Side chains at the interface of a minibinder and a YCII-related domain

The surface that the binder covered on its target, a YCII-related domain-containing protein, ran from a helical region across neighbouring strands to the loops beside them. It offered methionines, prolines and other nonpolar groups, interspersed with polar side chains and exposed backbone. Nothing was measured: every structure and outcome here came from computational prediction.

Target sequence: MGVTRAEEKTMKYLLLKHYRGAPASVNDIPMDRWEPDEVTAHVRYMNDFAARLEESGEYVDSRALSPSGTFVRSDGPGRPPVTDGPFPETKDLVAGWMLIDVDTYERALELAAELSEAPGAGGKPVREWLELRPLLGEPPTVTE

Starting binder, 68 residues: MTEEKYKKLIKLAENLPFANQLVVGAMLYKGSPELADKLERAIKKSDYPEEKKKIYIEIVDEIKEVFQ

Folding the sequences together gives this model.
């Protein structure tokens, strides 16, 4: 299952994790205060989650993003791009994304909730707010 | 951190699973020397394949220099 598959049309969502801009997690102790075994458990949970989605065909792709970025705009044709450096600290800052391919919206919500349940400090679920964003439009299918 | 070190970190991190890449990002965003030390110990004790351990430890070491 994937973007180039011609046999079936499904629903695609980005699951977005944020460095900043999302509401506070229920278990809001920051990772730098966790014990090493707690970080290991968190990573294991998330890697197992991704492996399950690969097995079910619901995983498409994922990437973590640097907290550093550059804002760029055009200054007109033939002119150098304008860059001003980082803008206000209050802007949303995406930490990573996972693209999932699922049969229903309800399945997408279920997956987001499962990812949010990853263990954190004290071995308790983080219950972070993840953003679920549907993709607009799909590539053409072979049904033509 | 220098552009050169940043490019090195990105190249190393692309060899890690997504969850590990997110931890690298968290360290860059709001990490500490204490977290970096904790992660190094956890990686050494883990059941990761040795080649993956080497990559992850190299990333943590590069990030530790940022916290100096």
């Amino acid at each position: 299952m994937g973007v180039t598959r011609a046999e079936e049309k499904t629903m695609k969502y980005l699951l977005l994790k944020h460095y900043r801009g999302a509401p506070a997690s229920v278990n809001d102790i920051p990772m730098d205060r966790w014990e090493p075994d707690e970080v290991t458990a968190h990573v294991r949970y998330m890697n197992d989650f991704a492996a399950r989605l690969e097995e079910s065909g619901e995983y498409v792709d994922s990437r973590a993003l640097s907290p550093s970025g550059t804002f760029v705009r055009s200054d007109g044709p033939g002119r150098p791009p304008v860059t001003d450096g980082p803008f206000p600290e209050t802007k949303d800052l995406v930490a990573g994304w996972m693209l999932i391919d699922v049969d229903t919206y309800e399945r997408a919500l279920e997956l987001a909730a499962e990812l949010s349940e990853a263990p954190g400090a004290g071995g308790k679920p983080v219950r972070e707010w993840l953003e679920l964003r549907p993709l607009l439009g799909e590539p053409p299918t072979v049904t033509e | 951190m220098t552009e050169e070190k940043y490019k090195k970190l990105i190249k190393l991190a692309e060899n890690l699973p997504f969850a590990n890449q997110l931890v690298v990002g968290a360290m860059l965003y709001k990490g500490s020397p204490e977290l970096a030390d904790k992660l190094e110990r956890a990686i050494k004790k883990s059941d990761y394949p040795e080649e993956k351990k080497k990559i992850y430890i190299e990333i943590v070491d590069e990030i530790k220099e940022v916290f100096q």

The binder's second helix supplied most of the starting interface, running from Phe18 on the target's strands to Tyr29 among its loops. The third helix lay against the target's helical region. Each variant was made from the best design so far, called the parent, and compared with it. All mutations were in the binder.

1. The first variant combined tyrosine 6 to methionine, leucine 28 to phenylalanine and leucine 35 to phenylalanine, and its predicted binding was far weaker than the parent's. Tyr6 had hydrogen-bonded to target Ser66, Leu28 had rested on target Pro67, and Leu35 on target Met31 and Asp32. The variant could not be placed reliably, so its contacts were unknown. Methionine lacks tyrosine's hydroxyl, and the new rings may have been too bulky.

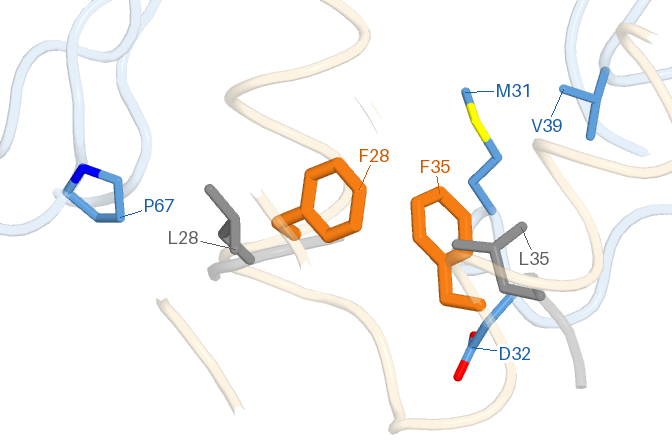
Leucines 28 and 35 to phenylalanine near target Met31, Asp32, Val39 and Pro67, with old side chains gray, new ones orange and target residues blue. Throughout, dashed lines are the polar contacts of just the one model drawn; the discussion ignores those that don't recur across predictions.

2. Proline 17 to alanine, tyrosine 29 to glutamate and aspartate 47 to serine were flagged together for a large predicted loss of affinity. Tyr29 had lain against target Tyr19, Pro67 and Leu93, while binder Pro17 and Asp47 had only grazed the target. No dependable complex emerged, and the old contacts could not identify which mutation was responsible.

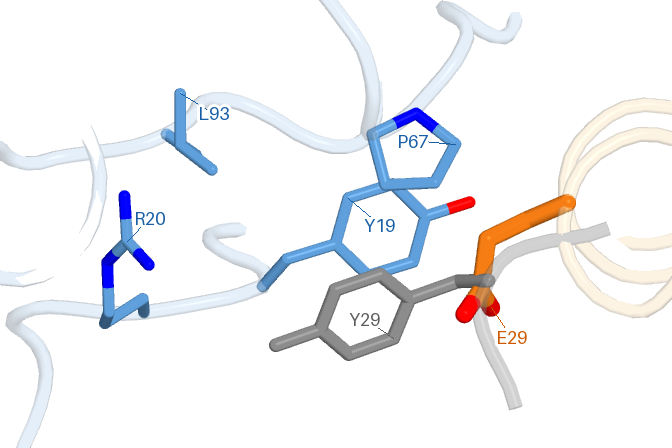
Tyrosine 29 to glutamate, with target Tyr19, Arg20, Pro67 and Leu93.

3. Under alanine 19 to phenylalanine, leucine 22 to valine and glycine 25 to valine, interaction with the target was predicted to be strongly disfavoured. Binder Ala19 had fitted against target Val43 and Met46, Leu22 had reached target Lys17, Met46, Ala64 and Ala95, and the Gly25 backbone had hydrogen-bonded to target Tyr19. The new arrangement was uncertain, but enlarging two very small residues may have held the helix off the surface.

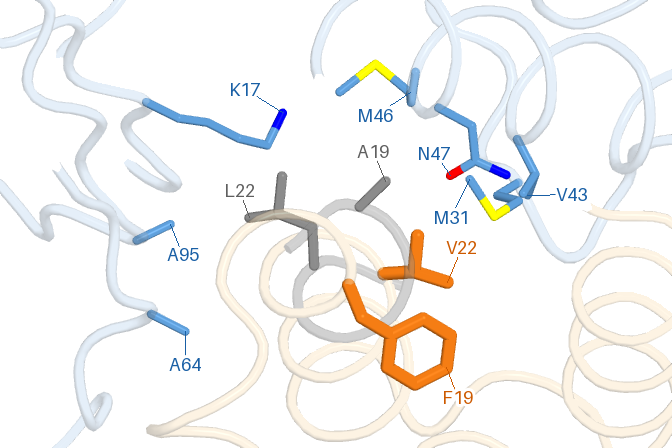
Leucine 22 to valine and alanine 19 to phenylalanine, with target Lys17, Val43, Met46 and Ala64.

4. Upon mutation of glutamine 21 to glutamate, tyrosine 29 to glutamine and arginine 41 to glutamine, the modelled complex formed far less readily, with no trustworthy geometry. Gln21 had hydrogen-bonded to the backbone of target Ala64. Glutamate cannot donate a hydrogen bond as an amide can, which offered one possible explanation. The Tyr29 ring was also removed, as was Arg41 with its marginal contact to target Pro36.

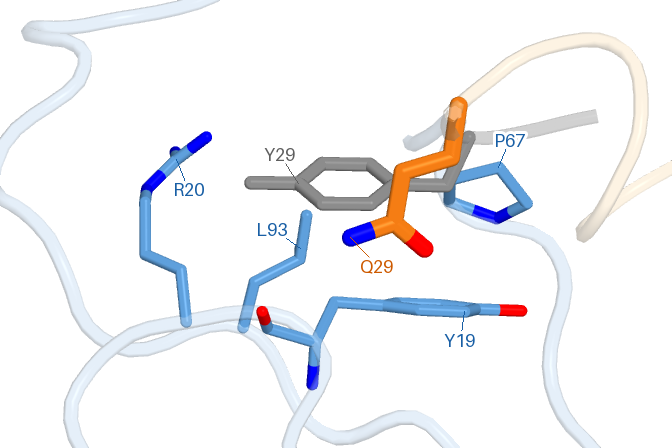
Tyrosine 29 to glutamine, overlaid on the parent's pose, with target Tyr19, Arg20, Pro67 and Leu93.

5. The binder with glycine 25 to aspartate, alanine 26 to glutamate and leucine 35 to phenylalanine underperformed the parent in predicted binding. Gly25 had bonded to target Tyr19 and Ala26 had brushed it. Carboxylates are costly to shield from water and may have suited this close approach poorly. However, the placement was unresolved, and Leu35 had changed too.

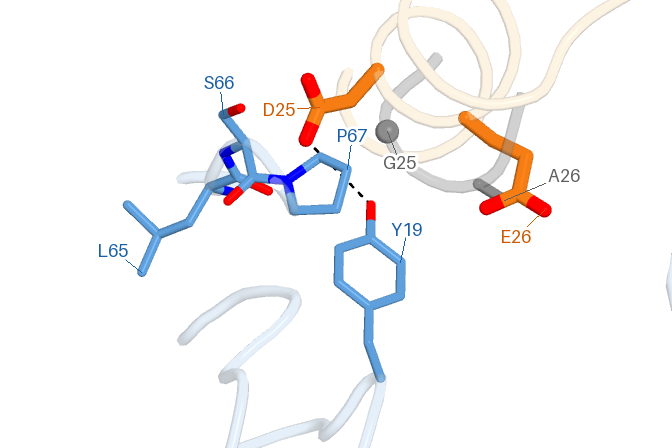
Glycine 25 to aspartate and alanine 26 to glutamate, with target Tyr19, Leu65, Ser66 and Pro67.

6. Against the target, the variant with alanine 19 to phenylalanine, asparagine 20 to tryptophan, leucine 22 to tyrosine and glycine 25 to methionine was predicted to perform worse than the parent. Asn20 had hydrogen-bonded to target Asn47, and binder Ala19 and Leu22 had shared target Met46. Every replacement added bulk to the second helix, so crowding was plausible, although no reliable structure confirmed it.

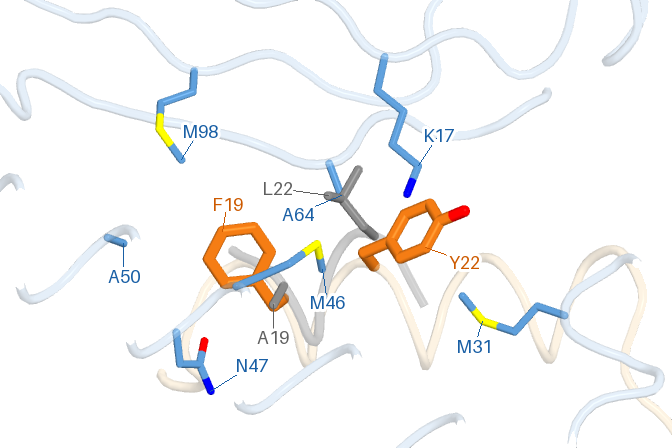
Leucine 22 to tyrosine and alanine 19 to phenylalanine, with target Lys17, Met31, Met46 and Ala64.

7. The next variant carried phenylalanine 18 to methionine, glycine 25 to alanine, leucine 35 to glutamine and lysine 38 to tyrosine, and its computed binding was much weaker. Phe18 had spread across target Ser62, Arg63, Ala64, Trp97 and Met98, while Lys38 had hydrogen-bonded to the backbone of target Trp34. The variant's position was uncertain. Flexible methionine may have replaced the flat ring poorly, and the other mutations also altered contacting residues.

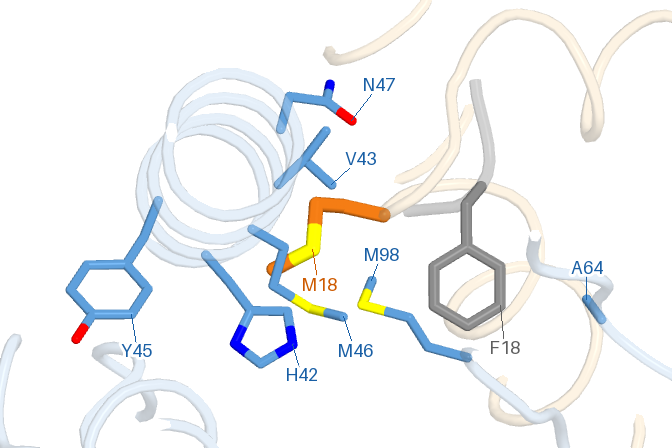
Phenylalanine 18 to methionine, overlaid on the parent's pose, with target Val43, Met46, Ala64 and Met98.

8. Proline 17 to glutamate, phenylalanine 18 to isoleucine and serine 32 to aspartate drew a flag for a large expected drop in affinity. No credible docking was found. Isoleucine is hydrophobic but short and branched, and perhaps could not cover the strands as Phe18 had. Binder Ser32 had also skimmed target Asp32, so its replacement risked repulsion between acids.

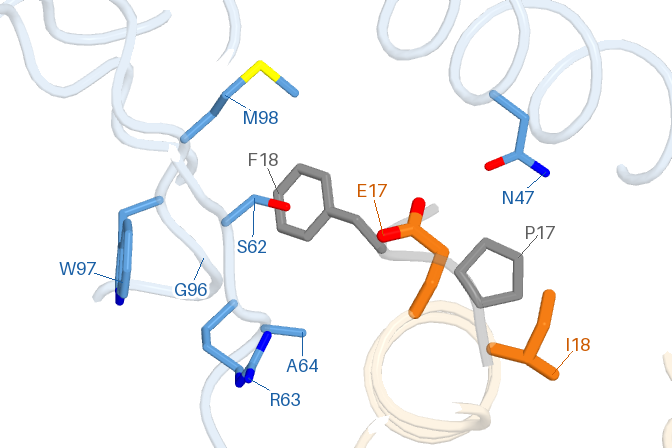
Phenylalanine 18 to isoleucine and proline 17 to glutamate, overlaid on the parent's pose, with target Asn47, Ser62, Ala64, Trp97 and Met98.

9. With alanine 19 to isoleucine, asparagine 20 to glutamine and glycine 25 to leucine, the predicted interaction was heavily disfavoured and its geometry unsettled. Glutamine kept the amide with which Asn20 had met target Asn47, though on a longer arm. As in variants 3 and 6, binder positions 19 and 25 grew together, suggesting that at least one had little spare room.

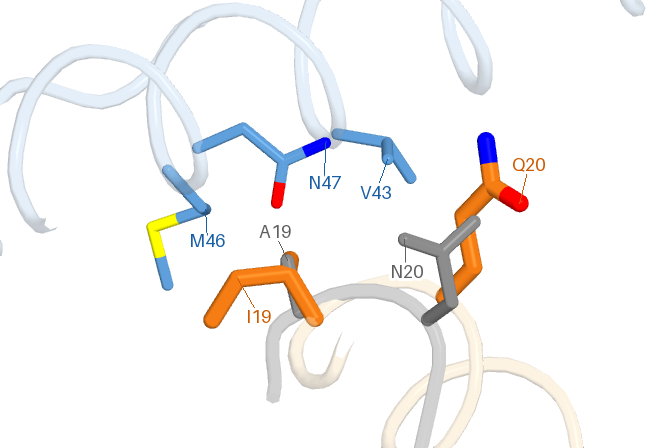
Alanine 19 to isoleucine and asparagine 20 to glutamine, with target Val43, Met46 and Asn47.

10. After phenylalanine 18 to methionine, leucine 35 to asparagine and tyrosine 48 to arginine, the complex was predicted to form less readily. Tyr48 had made only glancing contact with target Val43 and Asn47. Losing the ring on the strands, or the nonpolar partner of target Met31, seemed a likelier cause, but the model gave no firm placement to check.

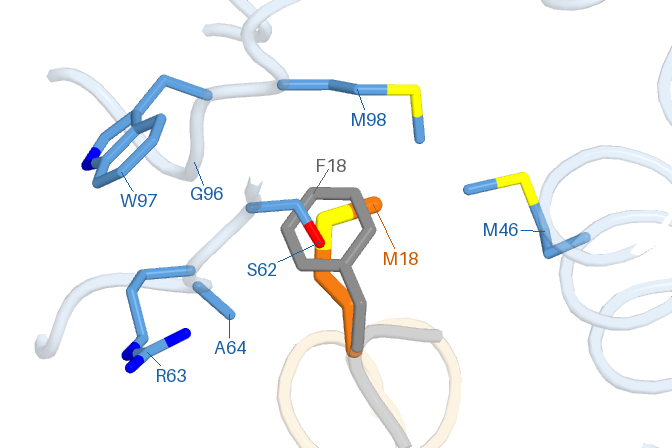
Phenylalanine 18 to methionine, with target Ser62, Arg63, Ala64, Trp97 and Met98.

11. The binder with phenylalanine 18 to aspartate, leucine 22 to methionine, alanine 26 to glutamine and tyrosine 29 to leucine fell far short of the parent in modelled binding. Its contacts could not be established. Aspartate put a small charged group where Phe18 had covered target Trp97 and Met98, a plausible mismatch, though the accompanying mutations might also have contributed.

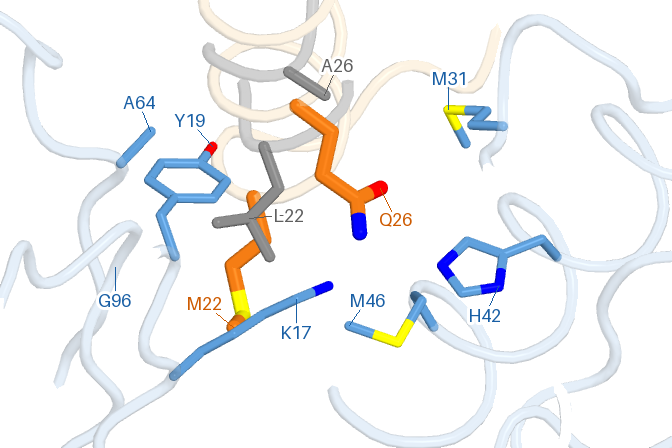
Leucine 22 to methionine and alanine 26 to glutamine, with target Lys17, Tyr19, Met31, Met46 and Ala64.

12. Against the target, the variant with isoleucine 10 to valine, tyrosine 29 to glutamate and lysine 45 to asparagine was predicted to perform far better, and it became the parent. Glu29 still lay against target Tyr19 and Pro67 but no longer reached Leu93. Where the old residues had lacked steady contacts, Val10 grazed target Ser66 and Asn45 formed a backbone hydrogen bond with target Arg44.

Elsewhere, binder Lys30 and Ser32 gained contact with target Asp32, and Lys38 with target Val39. The hydrogen bonds from Asn20 and Gly25 disappeared, as did Leu22's contact with target Ala95. This suggested that the binder had settled differently, though no single mutation could be credited. Glu29 had also appeared in variant 2, a reminder that a mutation cannot be judged apart from its companions.

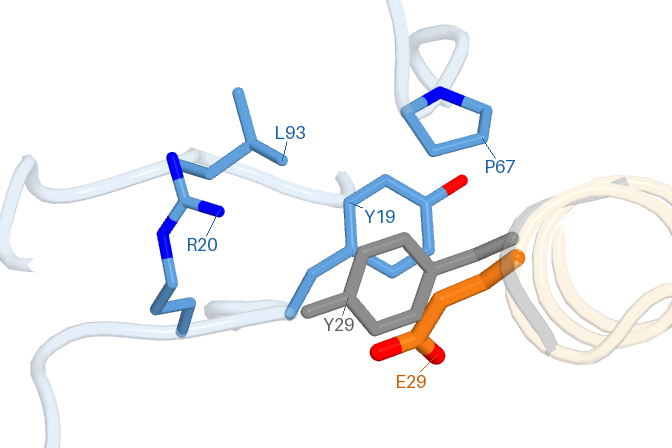
Tyrosine 29 to glutamate, with target Tyr19, Arg20, Pro67 and Leu93.

13. Valine 23 to methionine, lysine 30 to arginine, arginine 41 to leucine and asparagine 45 to glutamine were assessed together, and predicted binding was weaker than the new parent's. Met23 extended beyond target Met31 to Val39 and Val43. Arg30 formed a salt bridge with target Asp32, Gln45 added a hydrogen bond to target Thr40, and the Gly25 bond returned. Leu41 gave up a salt bridge to target Asp37 and only brushed Pro36 and Thr40. These largely richer contacts did not explain the decline.

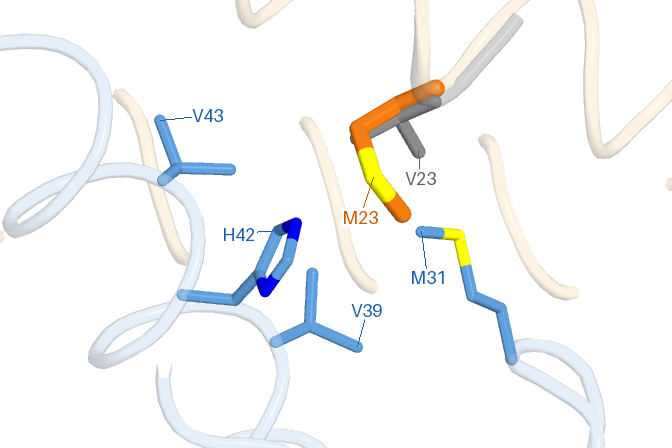
Valine 23 to methionine, with target Met31, Val39, His42 and Val43.

14. Lysine 5 to glutamine, lysine 30 to leucine, arginine 41 to glutamine and isoleucine 57 to leucine were flagged for a predicted affinity gain, and all were carried forward. Leu30 kept lysine's contact with target Asp32 and added target Pro30, whose nonpolar ring plausibly suited it. Arg30 had reached that proline too, so the contact alone was not sufficient. Gln41 lost the bridge to target Asp37, which therefore seemed dispensable. Positions 5 and 57 made no lasting target contact before or after, and the gain belonged to the set.

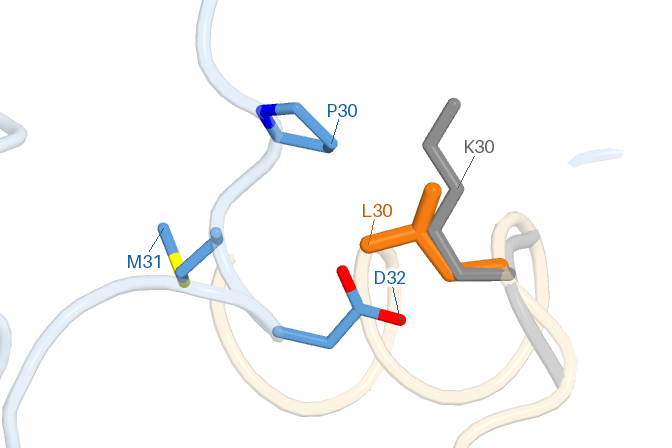
Lysine 30 to leucine, with target Pro30, Met31 and Asp32.

15. Under phenylalanine 18 to tyrosine, glutamine 21 to phenylalanine, valine 23 to asparagine and glutamine 41 to isoleucine, the computed interaction was strongly disfavoured. No reliable arrangement remained. Phe21 could not supply the side-chain hydrogen bond to target Ala64, and Asn23 put an amide where valine had met target Met31 and Val39. Either might have mattered, as might the added hydroxyl at position 18.

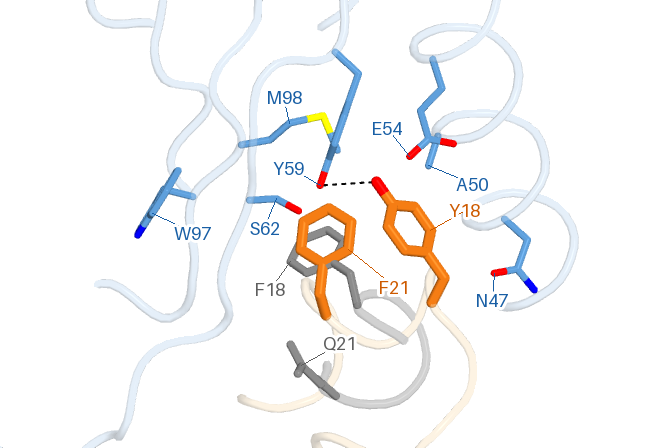
Phenylalanine 18 to tyrosine and glutamine 21 to phenylalanine, with target Asn47, Ser62, Trp97 and Met98.

16. Upon mutation of glutamate 34 to glutamine, leucine 35 to glycine and aspartate 47 to serine, the modelled complex formed far less readily and had no well-defined geometry. The mutations removed like charges near target Asp32 and Asp48, but also binder Asp47's salt bridge to target Arg44. Glycine eliminated the side chain covering target Met31 and may have loosened the third helix. These costs perhaps outweighed any relief from repulsion.

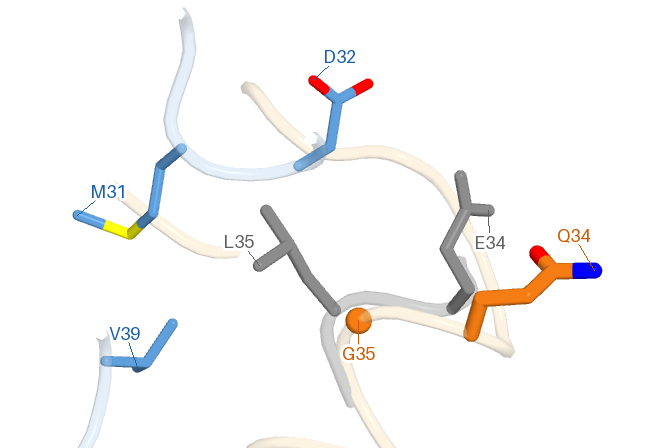
Leucine 35 to glycine and glutamate 34 to glutamine, overlaid on the parent's pose, with target Met31, Asp32 and Val39.

Variant 14 was the best overall, with a confidently modelled interface and far better predicted binding than the start. It carried Gln5, Val10, Glu29, Leu30, Gln41, Asn45 and Leu57.

Final binder: MTEEQYKKLVKLAENLPFANQLVVGAMLELGSPELADKLEQAIKNSDYPEEKKKIYLEIVDEIKEVFQ

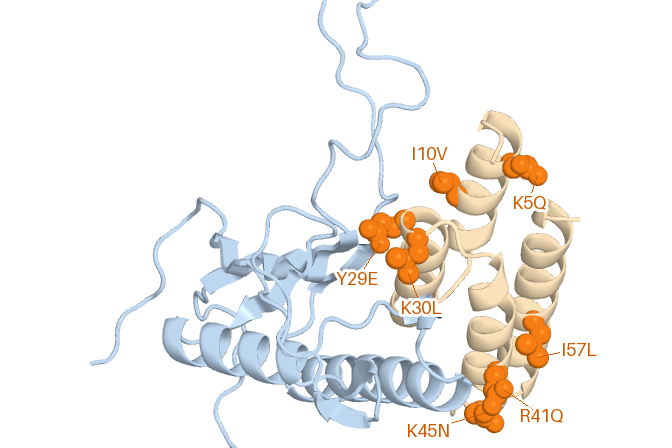
The final complex, with the target pale blue, the binder pale orange and side chains that differ from the start as orange spheres.

No mutation was tested alone, so the lessons were inferences from combinations. The predictions favoured keeping the binder's nonpolar core of contacts: Phe18 across target Ser62, Arg63, Ala64 and Met98, Leu22 on target Ala64, and Val23 and Leu35 on target Met31. They favoured small residues at binder positions 19, 25 and 26, with Ala19 facing target Val43 and Met46.

Around this core, the preferred design used hydrogen bonds from Tyr6 to target Ser66, from Gln21 to the backbone of target Ala64, and from Lys38 to the backbone of target Asp32 and Trp34. Binder Asn45 and Asp47 engaged target Arg44. Binder Glu29 suited the site beside target Tyr19 and Pro67 in this combination, as did Leu30 beside target Pro30. The predictions argued against enlarging the small residues, replacing Phe18 or Leu35, or assuming that extra contacts would strengthen binding.